A methionine on a beta strand stands out in the binding site of this target, a ferrous iron transporter FeoA-like domain-containing protein from Bacillaceae. Several aromatic side chains of the starting nanobody gather around it, and the wider site mixes nonpolar residues with arginines. All structures and binding effects described here are computed, and none comes from an experiment.

Target sequence: MTLTELKEGESAYITTLEGVQQLVKKRLLHIGLDEGSYVTLHRILPIGGPCLLECSGQMIGIRRKDARKIKVKKI

Starting nanobody: EVQLVESGGGLVQAGDSLRLSCTASGRTSSIAIAAWFRQAPGKEREFVSVIQLRSGTTDYADSVRGRFSISADSAKNTVYLQMNSLKPEDTAVYYCAVFLRPPDDPDGLLVSYAHWGQGTQVTVSS

Predicted starting complex, target first:
């Protein structure tokens, strides 16, 4: 399943970033988010807004179109 | 590069109202999104409200929808959280967060992380 298919408040771990655009992947790695990372989806903002997710105490905003390419497994 | 100062917290009774303020300084023109989170003792931090500054679009956690209202005054670089009909369950440290537009992304937010204030305590007694 993808990150955007989680319900708000649900946690998952990242299974693959293979489909994510290279620049986005580099920025995620820079902030410490990679395959195997535990994430919690806090909110998907309405009207094409970004996703707000938490990883390792950091709150991260990522475009919805890029979040749709992040594969996860629900905990 | 950006500093946030929250204010307006305090001790109130159930049913009361409070207005929290978050004033930003530094590179404030880069702020794309402002949000409020809260953390009660022994609980994880939870989302409260968010505003997208360019469009004015807002969103709220279900637990506060209809009672809380987020707004922004760009001239004062300040984001507000109006909290009405407060309940003991609203007791928490409230944190302001902002997400900056990256300088190498002139068209939007690819990936950003939150910058946090130090928090303001809200205590609601029954």
């Amino acid at each position: 399943m993808t990150l955007t298919e989680l319900k708000e408040g649900e946690s998952a771990y990242i299974t693959t970033l293979e489909g994510v655009q290279q620049l986005v992947k580099k920025r995620l790695l820079h902030i410490g988010l990679d395959e195997g990372s535990y994430v919690t989806l806090h909110r998907i903002l309405p009207i094409g807004g970004p996703c707000l997710l938490e990883c390792s105490g950091q709150m991260i905003g990522i475009r919805r179109k890029d979040a749709r390419k992040i594969k996860v497994k629900k905990i | 590069e950006v500093q946030l100062v929250e204010s307006g917290g305090g001790l109130v009774q159930a049913g009361d109202s409070l207005r929290l303020s978050c004033t930003a300084s530094g590179r404030t023109s880069s702020i794309a999104i402002a949000a409020w989170f809260r953390q009660a003792p022994g609980k994880e931090r939870e989302f409260v409200s968010v505003i997208q500054l360019r469009s004015g679009t807002t969103d709220y956690a279900d637990s506060v929808r209809g009672r809380f209202s987020i707004s922004a005054d760009s001239a004062k670089n300040t984001v507000y959280l109006q909290m009405n009909s407060l309940k003991p369950e609203d007791t928490a440290v409230y944190y302001c967060a902002v997400f900056l537009r990256p300088p190498d992304d002139p068209d939007g937010l690819l990936v950003s992380y939150a910058h946090w204030g130090q928090g303001t305590q809200v205590t609601v007694s029954s």

Residues are numbered sequentially along each chain, not by an antibody scheme. Each variant is made from the best design so far, called the parent, and compared with it.

Q: Binder Asp59, in CDR2, forms a salt bridge with target Arg43 and rests against Pro46. What does D59Y do?

A: Predicted binding is weaker, so Asp59 stays. The tyrosine touches both target residues and hydrogen-bonds to Arg43, but cannot pair with its charge. Binder Tyr60 also loses its backbone hydrogen bond to that arginine, and binder Gln52 leaves target Leu45. The missing salt bridge is a likely cause.

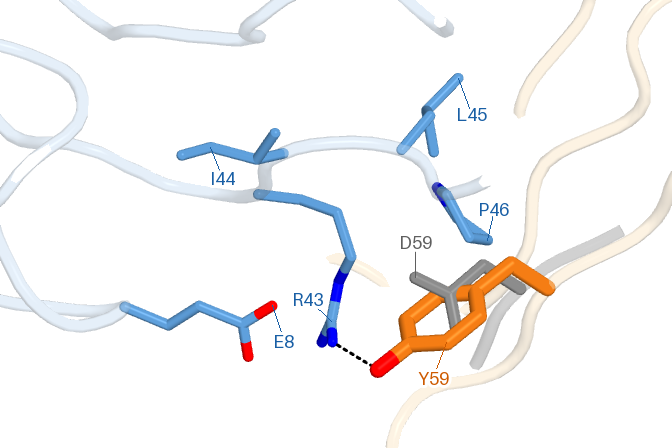
D59Y near target Arg43 and Pro46, with the old side chain gray, the new one orange and target residues blue. Dashes in these pictures mark polar contacts in a single prediction; the description keeps to bonds found in a majority of the models.

Q: Binder Ile33, in CDR1, lies against target Pro50. How does I33L compare?

A: Predicted binding is about the same, and the parent keeps Ile33. Leucine touches the same proline, which suggests that either nonpolar shape can serve here.

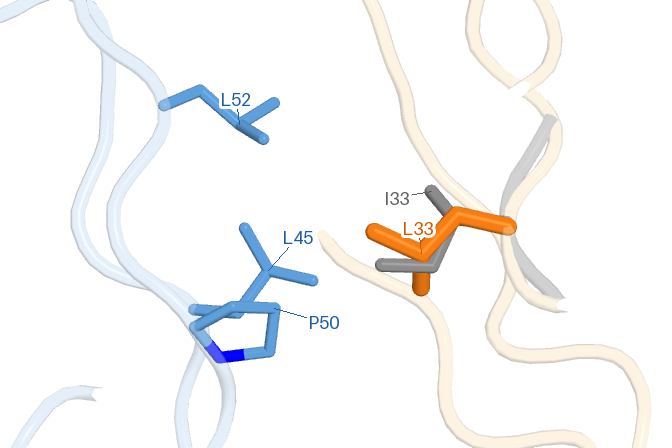
I33L beside target Leu45, Pro50 and Leu52.

Q: Binder Phe99, in CDR3, contacts target Leu52, Met59, Ile60 and Gly61. What follows from F99N?

A: The variant has weaker predicted binding and is set aside. It cannot be placed reliably on the target, so its contacts are unknown. A small polar amide is probably a poor substitute for a ring covering nonpolar strand residues.

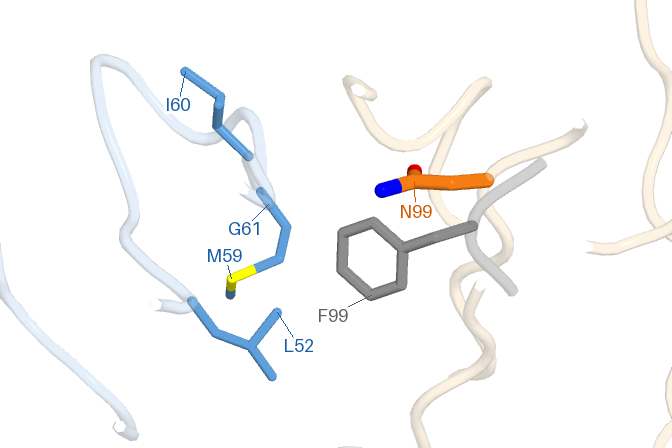
F99N with target Leu52, Met59, Ile60 and Gly61.

Q: Binder Leu110, in CDR3, touches Leu23 on a target helix. What happens with L110N?

A: Predicted binding hardly changes, and Leu110 stays. The asparagine lies against target Arg63 instead, so one contact may simply offset the other.

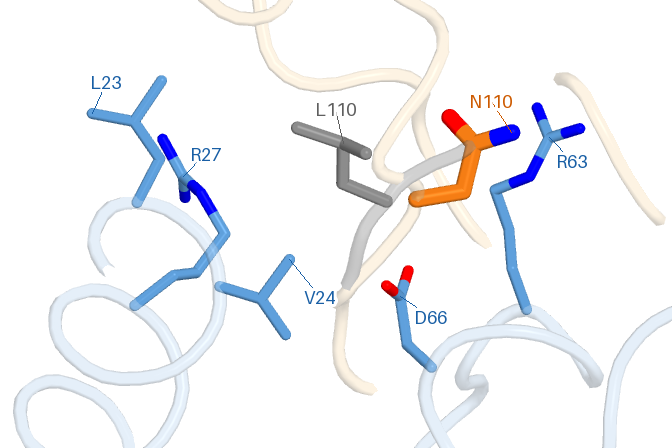
L110N among target Leu23, Val24, Arg27 and Arg63.

Q: Binder Ser112, in CDR3, shares a backbone-to-backbone hydrogen bond with target Gly61. What is the effect of S112T?

A: The variant is level with the parent in predicted binding and is not kept. Threonine preserves the bond, which needs no particular side chain, and adds packing against Gly61. Meanwhile binder Pro102 loses touch with target Arg27.

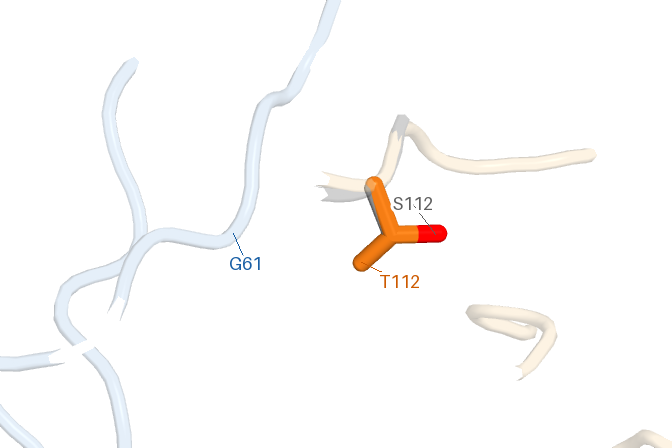
S112T next to target Gly61.

Q: Binder Gln52, in CDR2, touches target Leu45, and binder Pro102, in CDR3, touches target Arg27. What do Q52R and P102D do together?

A: Predicted binding is stronger, and both mutations pass into the new parent. Arg52 still meets Leu45 and adds a hydrogen bond to the backbone of target Ile47, in a loop. Asp102 forms a salt bridge with the helical Arg27. Either polar interaction could help, but their contributions cannot be separated.

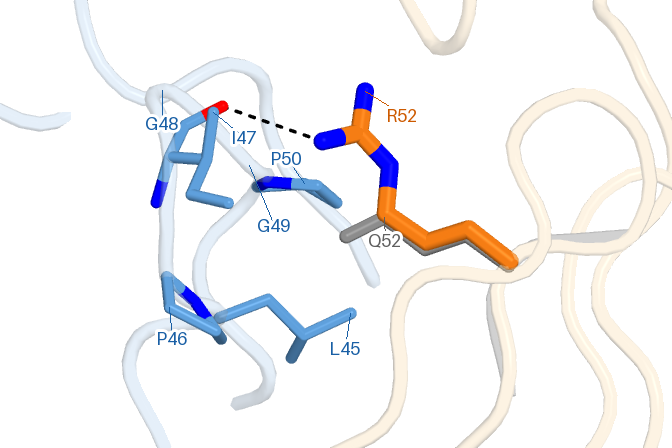
Q52R along target Leu45, Pro46 and Ile47.

Q: In this parent, binder Leu110 lies against target Leu23, Val24 and Arg27. How does L110I fare?

A: It gives stronger predicted binding and is carried forward. Ile110 rests against target Arg63, and their backbones share a hydrogen bond. Asparagine reached Arg63 in the earlier parent without that bond or any gain, so the backbone pairing may be what matters. Isoleucine branches at its beta carbon, which favors the extended shape such pairing needs.

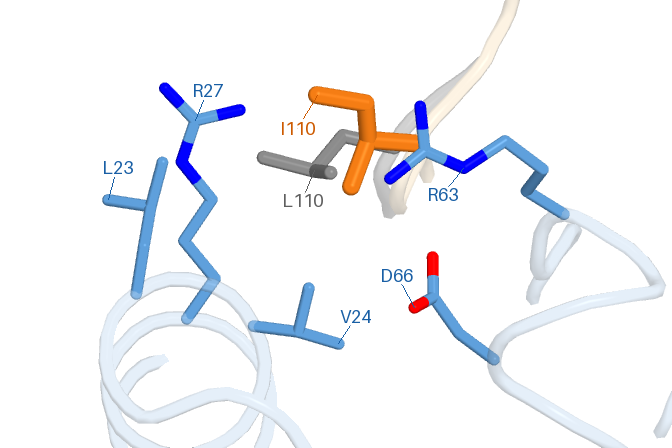
L110I among target Leu23, Val24, Arg27 and Arg63.

Q: Binder Val111, in CDR3, contacts Leu28 on the target helix. What comes of V111I?

A: Predicted binding is essentially unchanged, so valine stays. The larger isoleucine reaches target Arg27, Leu28, Ile60 and Ile62, but touching more residues brings no evident benefit.

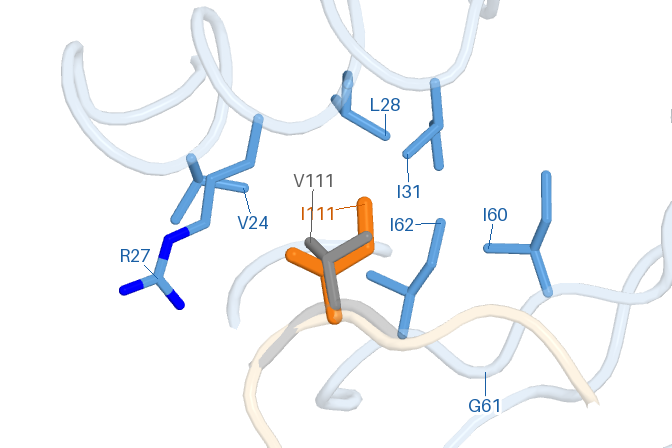
V111I with target Arg27, Leu28, Ile60 and Ile62.

Q: Binder Val50, in CDR2, sits against target Leu45. What does V50P do?

A: Predicted binding becomes stronger, and this variant is the new parent. The proline keeps the Leu45 contact, while binder Phe47, in the framework, gains one with target Leu52. The compact ring may let the neighboring surfaces settle together.

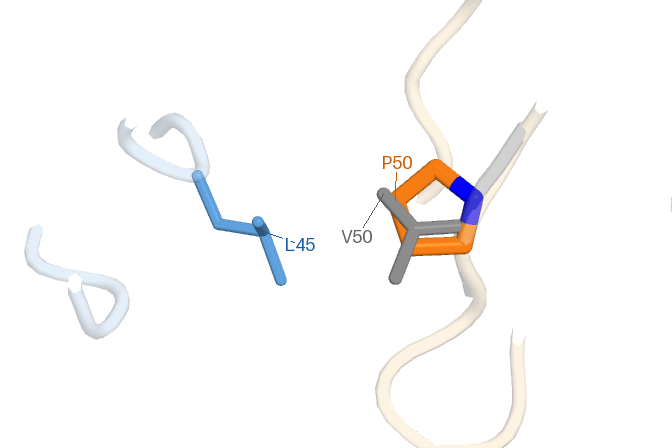
V50P beside target Leu45.

Q: Binder Ser112 still pairs its backbone with target Gly61. How does S112T behave in this parent?

A: Again there is no real change in predicted binding, and serine remains. Threonine holds the bond and adds packing against Gly61, but binder Phe99 loses contact with target Ile60 and Gly61, and binder Arg52 with target Leu45. The gain and losses may cancel.

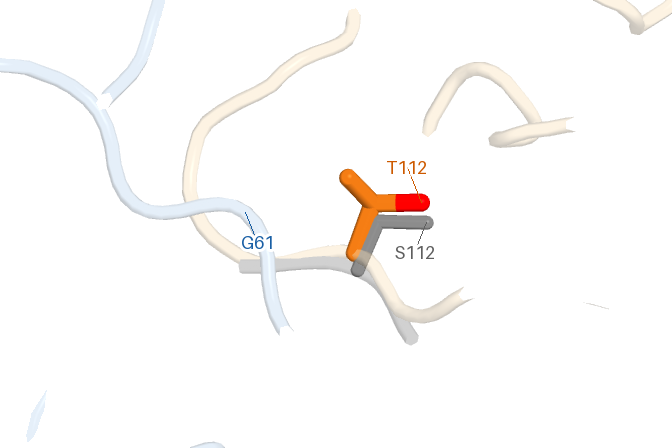
S112T with target Gly61.

Q: Binder Val111 now touches target Arg27 and Leu28. How does V111I behave in this parent?

A: This time predicted binding is weaker, and valine is retained. Isoleucine keeps both contacts and adds target Val24 and Ile62, which does not explain the decline. Since the same mutation was neutral before V50P, the room for an extra carbon may depend on how the rest of the binder sits.

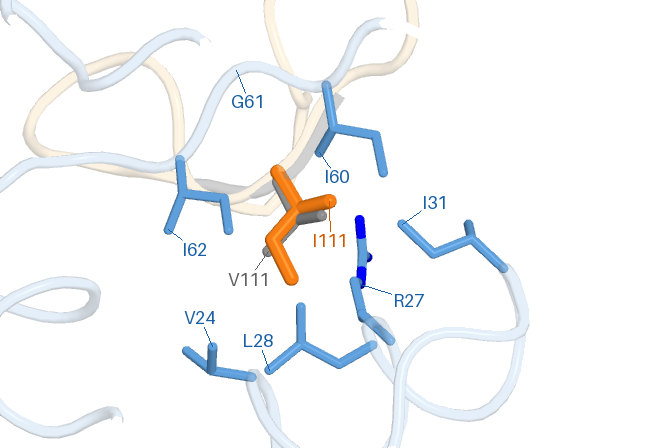
V111I with target Val24, Arg27, Leu28 and Ile62.

Q: Binder Phe99 continues to cover target Leu52, Met59, Ile60 and Gly61. What happens with F99E?

A: Predicted binding is far weaker, and the parent stands. No dependable bound arrangement emerges. Glutamate removes the ring, as asparagine did, and also brings a charge that would probably be costly to bury on this nonpolar patch.

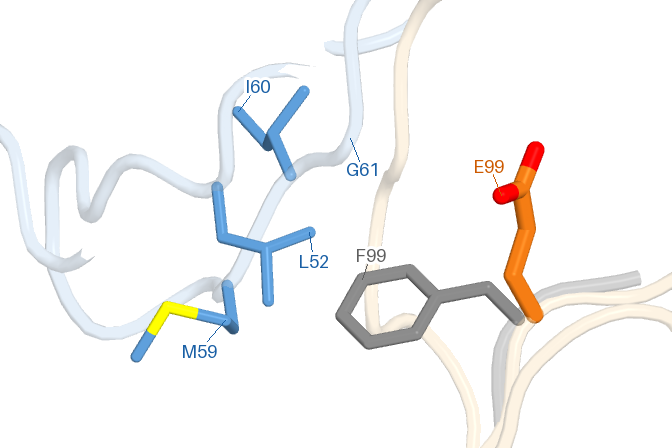
F99E, overlaid on the parent's pose, with target Leu52, Met59, Ile60 and Gly61.

Q: Binder Leu109, in CDR3, touches target Gly61. What is the effect of L109F?

A: The mutation makes predicted binding stronger and joins the parent. Phe109 spans target Pro50 and Gly61, where a flat ring plausibly covers more surface than leucine. The gain comes despite the loss of two salt bridges, from binder Asp104 to target Arg27 and from binder Asp105 to target Arg63.

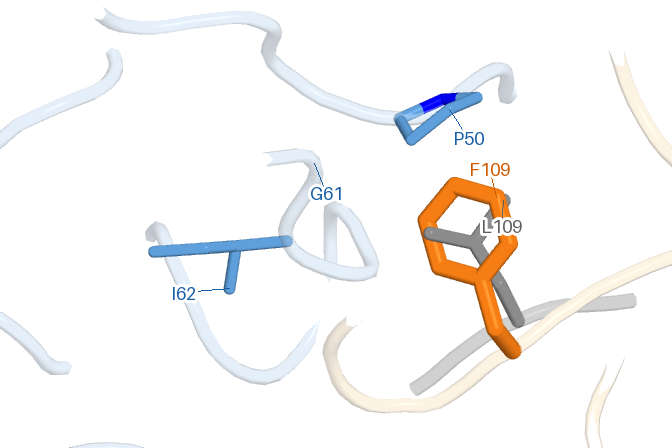
L109F near target Pro50, Gly61 and Ile62.

Q: Binder Pro50 rests against target Leu45. What follows from P50M?

A: Predicted binding is weaker, so proline stays. Methionine still touches Leu45, and binder Phe47 now does too. However, binder Ile33 and Arg52 both lose that leucine, and Arg52 loses a hydrogen bond to the backbone of target Pro46. The longer side chain may displace its neighbors.

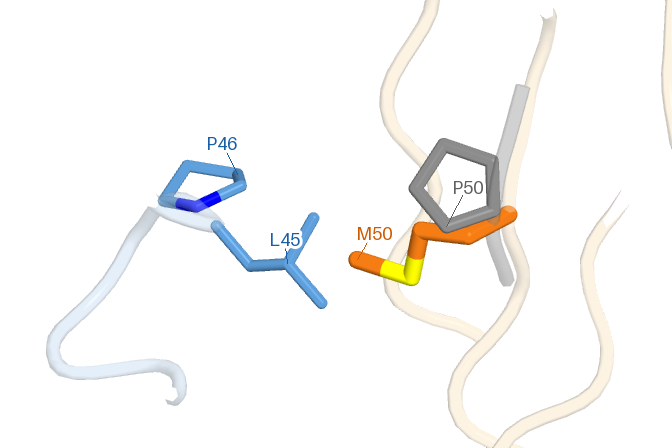
P50M beside target Leu45 and Pro46.

Q: Starting from the same contact between binder Pro50 and target Leu45, how does P50I compare?

A: This variant also shows weaker predicted binding and is dropped. Isoleucine meets Leu45, but binder Ile33 again loses it. Valine, methionine and isoleucine all reach this leucine and all trail proline, suggesting that shape matters beyond nonpolar character.

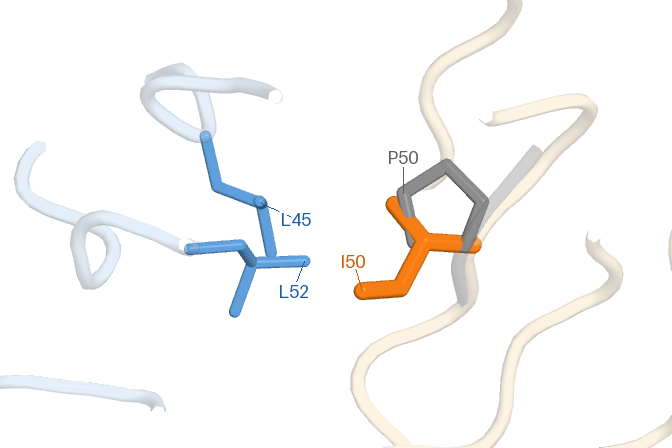
P50I beside target Leu45 and Leu52.

Q: Binder Thr57, in CDR2, only grazes target Pro46 and Ile47, while binder Phe99 covers target Leu52, Met59, Ile60 and Gly61. What do T57A and F99Y do together?

A: The pair makes predicted binding far weaker, and neither mutation is kept. Ala57 has no consistent contact with the target, Tyr99 touches the same residues as phenylalanine, and the salt bridges of binder Asp104 and Asp105 return. These contacts do not explain so large a drop. Burying the tyrosine hydroxyl may be costly, but the loss of threonine could also be responsible.

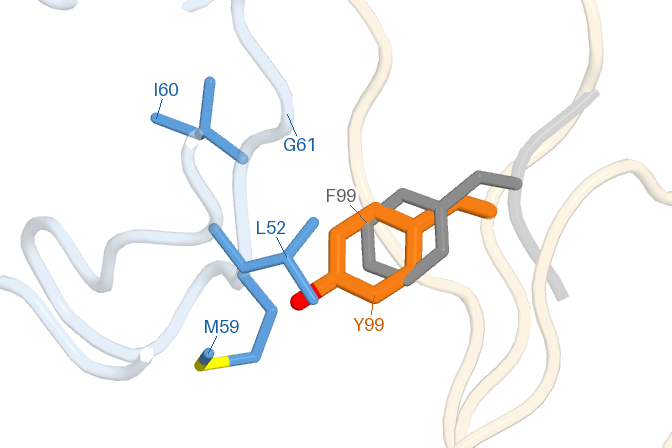
F99Y with target Leu52, Met59, Ile60 and Gly61.

Q: Binder Ile33 now lies against target Leu45 and Pro50. What does I33K do?

A: Predicted binding is far weaker, and Ile33 stays. The variant's position on the target is too uncertain to assign contacts. Leucine was tolerated here, so the likely problem is placing a charge against two nonpolar residues.

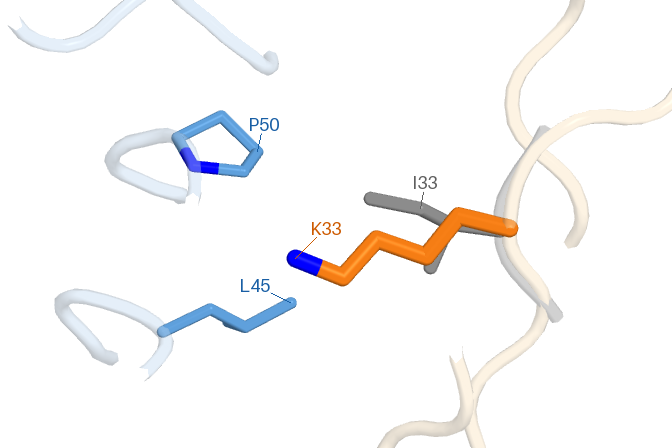
I33K, overlaid on the parent's pose, with target Leu45 and Pro50.

The best design overall carries V50P, Q52R, P102D, L109F and L110I. Its predicted binding is far stronger than that of the starting nanobody, and its interface is modelled with confidence.

Final nanobody: EVQLVESGGGLVQAGDSLRLSCTASGRTSSIAIAAWFRQAPGKEREFVSPIRLRSGTTDYADSVRGRFSISADSAKNTVYLQMNSLKPEDTAVYYCAVFLRDPDDPDGFIVSYAHWGQGTQVTVSS

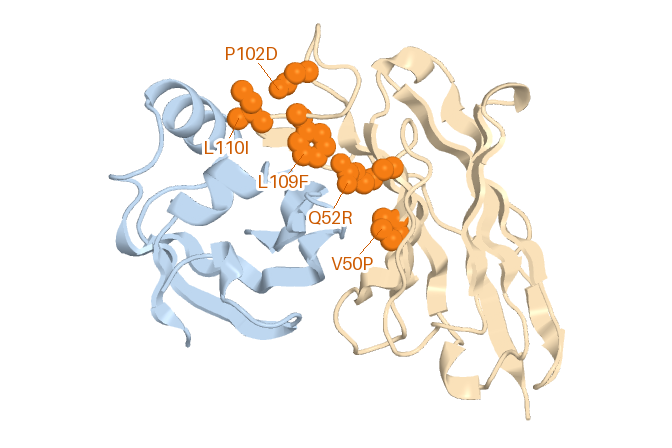
The whole final complex, with the target pale blue, the binder pale orange and side chains that differ from the start as orange spheres.

The predictions favor a binder that covers the target's strands with nonpolar side chains. Binder Phe37, Phe99, Ala114 and Trp116 surround target Met59, with Phe99 also reaching target Leu52, Ile60 and Gly61. A phenylalanine at binder position 109 suits target Pro50 and Gly61. Around target Leu45, the preferred arrangement is an aliphatic residue at binder position 33 and a compact proline at 50.

Backbone pairing lines up CDR3 in the model: binder Ile110, Ser112 and Ala114 bond to target Arg63, Gly61 and Met59, respectively. Isoleucine is the favored residue at 110, while valine at 111 is enough to meet the target helix. Among the polar contacts, the predictions favor binder Asp59 opposite target Arg43 and, tested only as a pair, binder Arg52 at the backbone of target Pro46 and Ile47 with binder Asp102 opposite target Arg27.

They argue against lysine at binder position 33, polar or charged replacements for Phe99, bulkier residues at 50 and giving up the charge of Asp59. Extra contacts alone do not ensure stronger predicted binding, especially when neighboring residues lose theirs.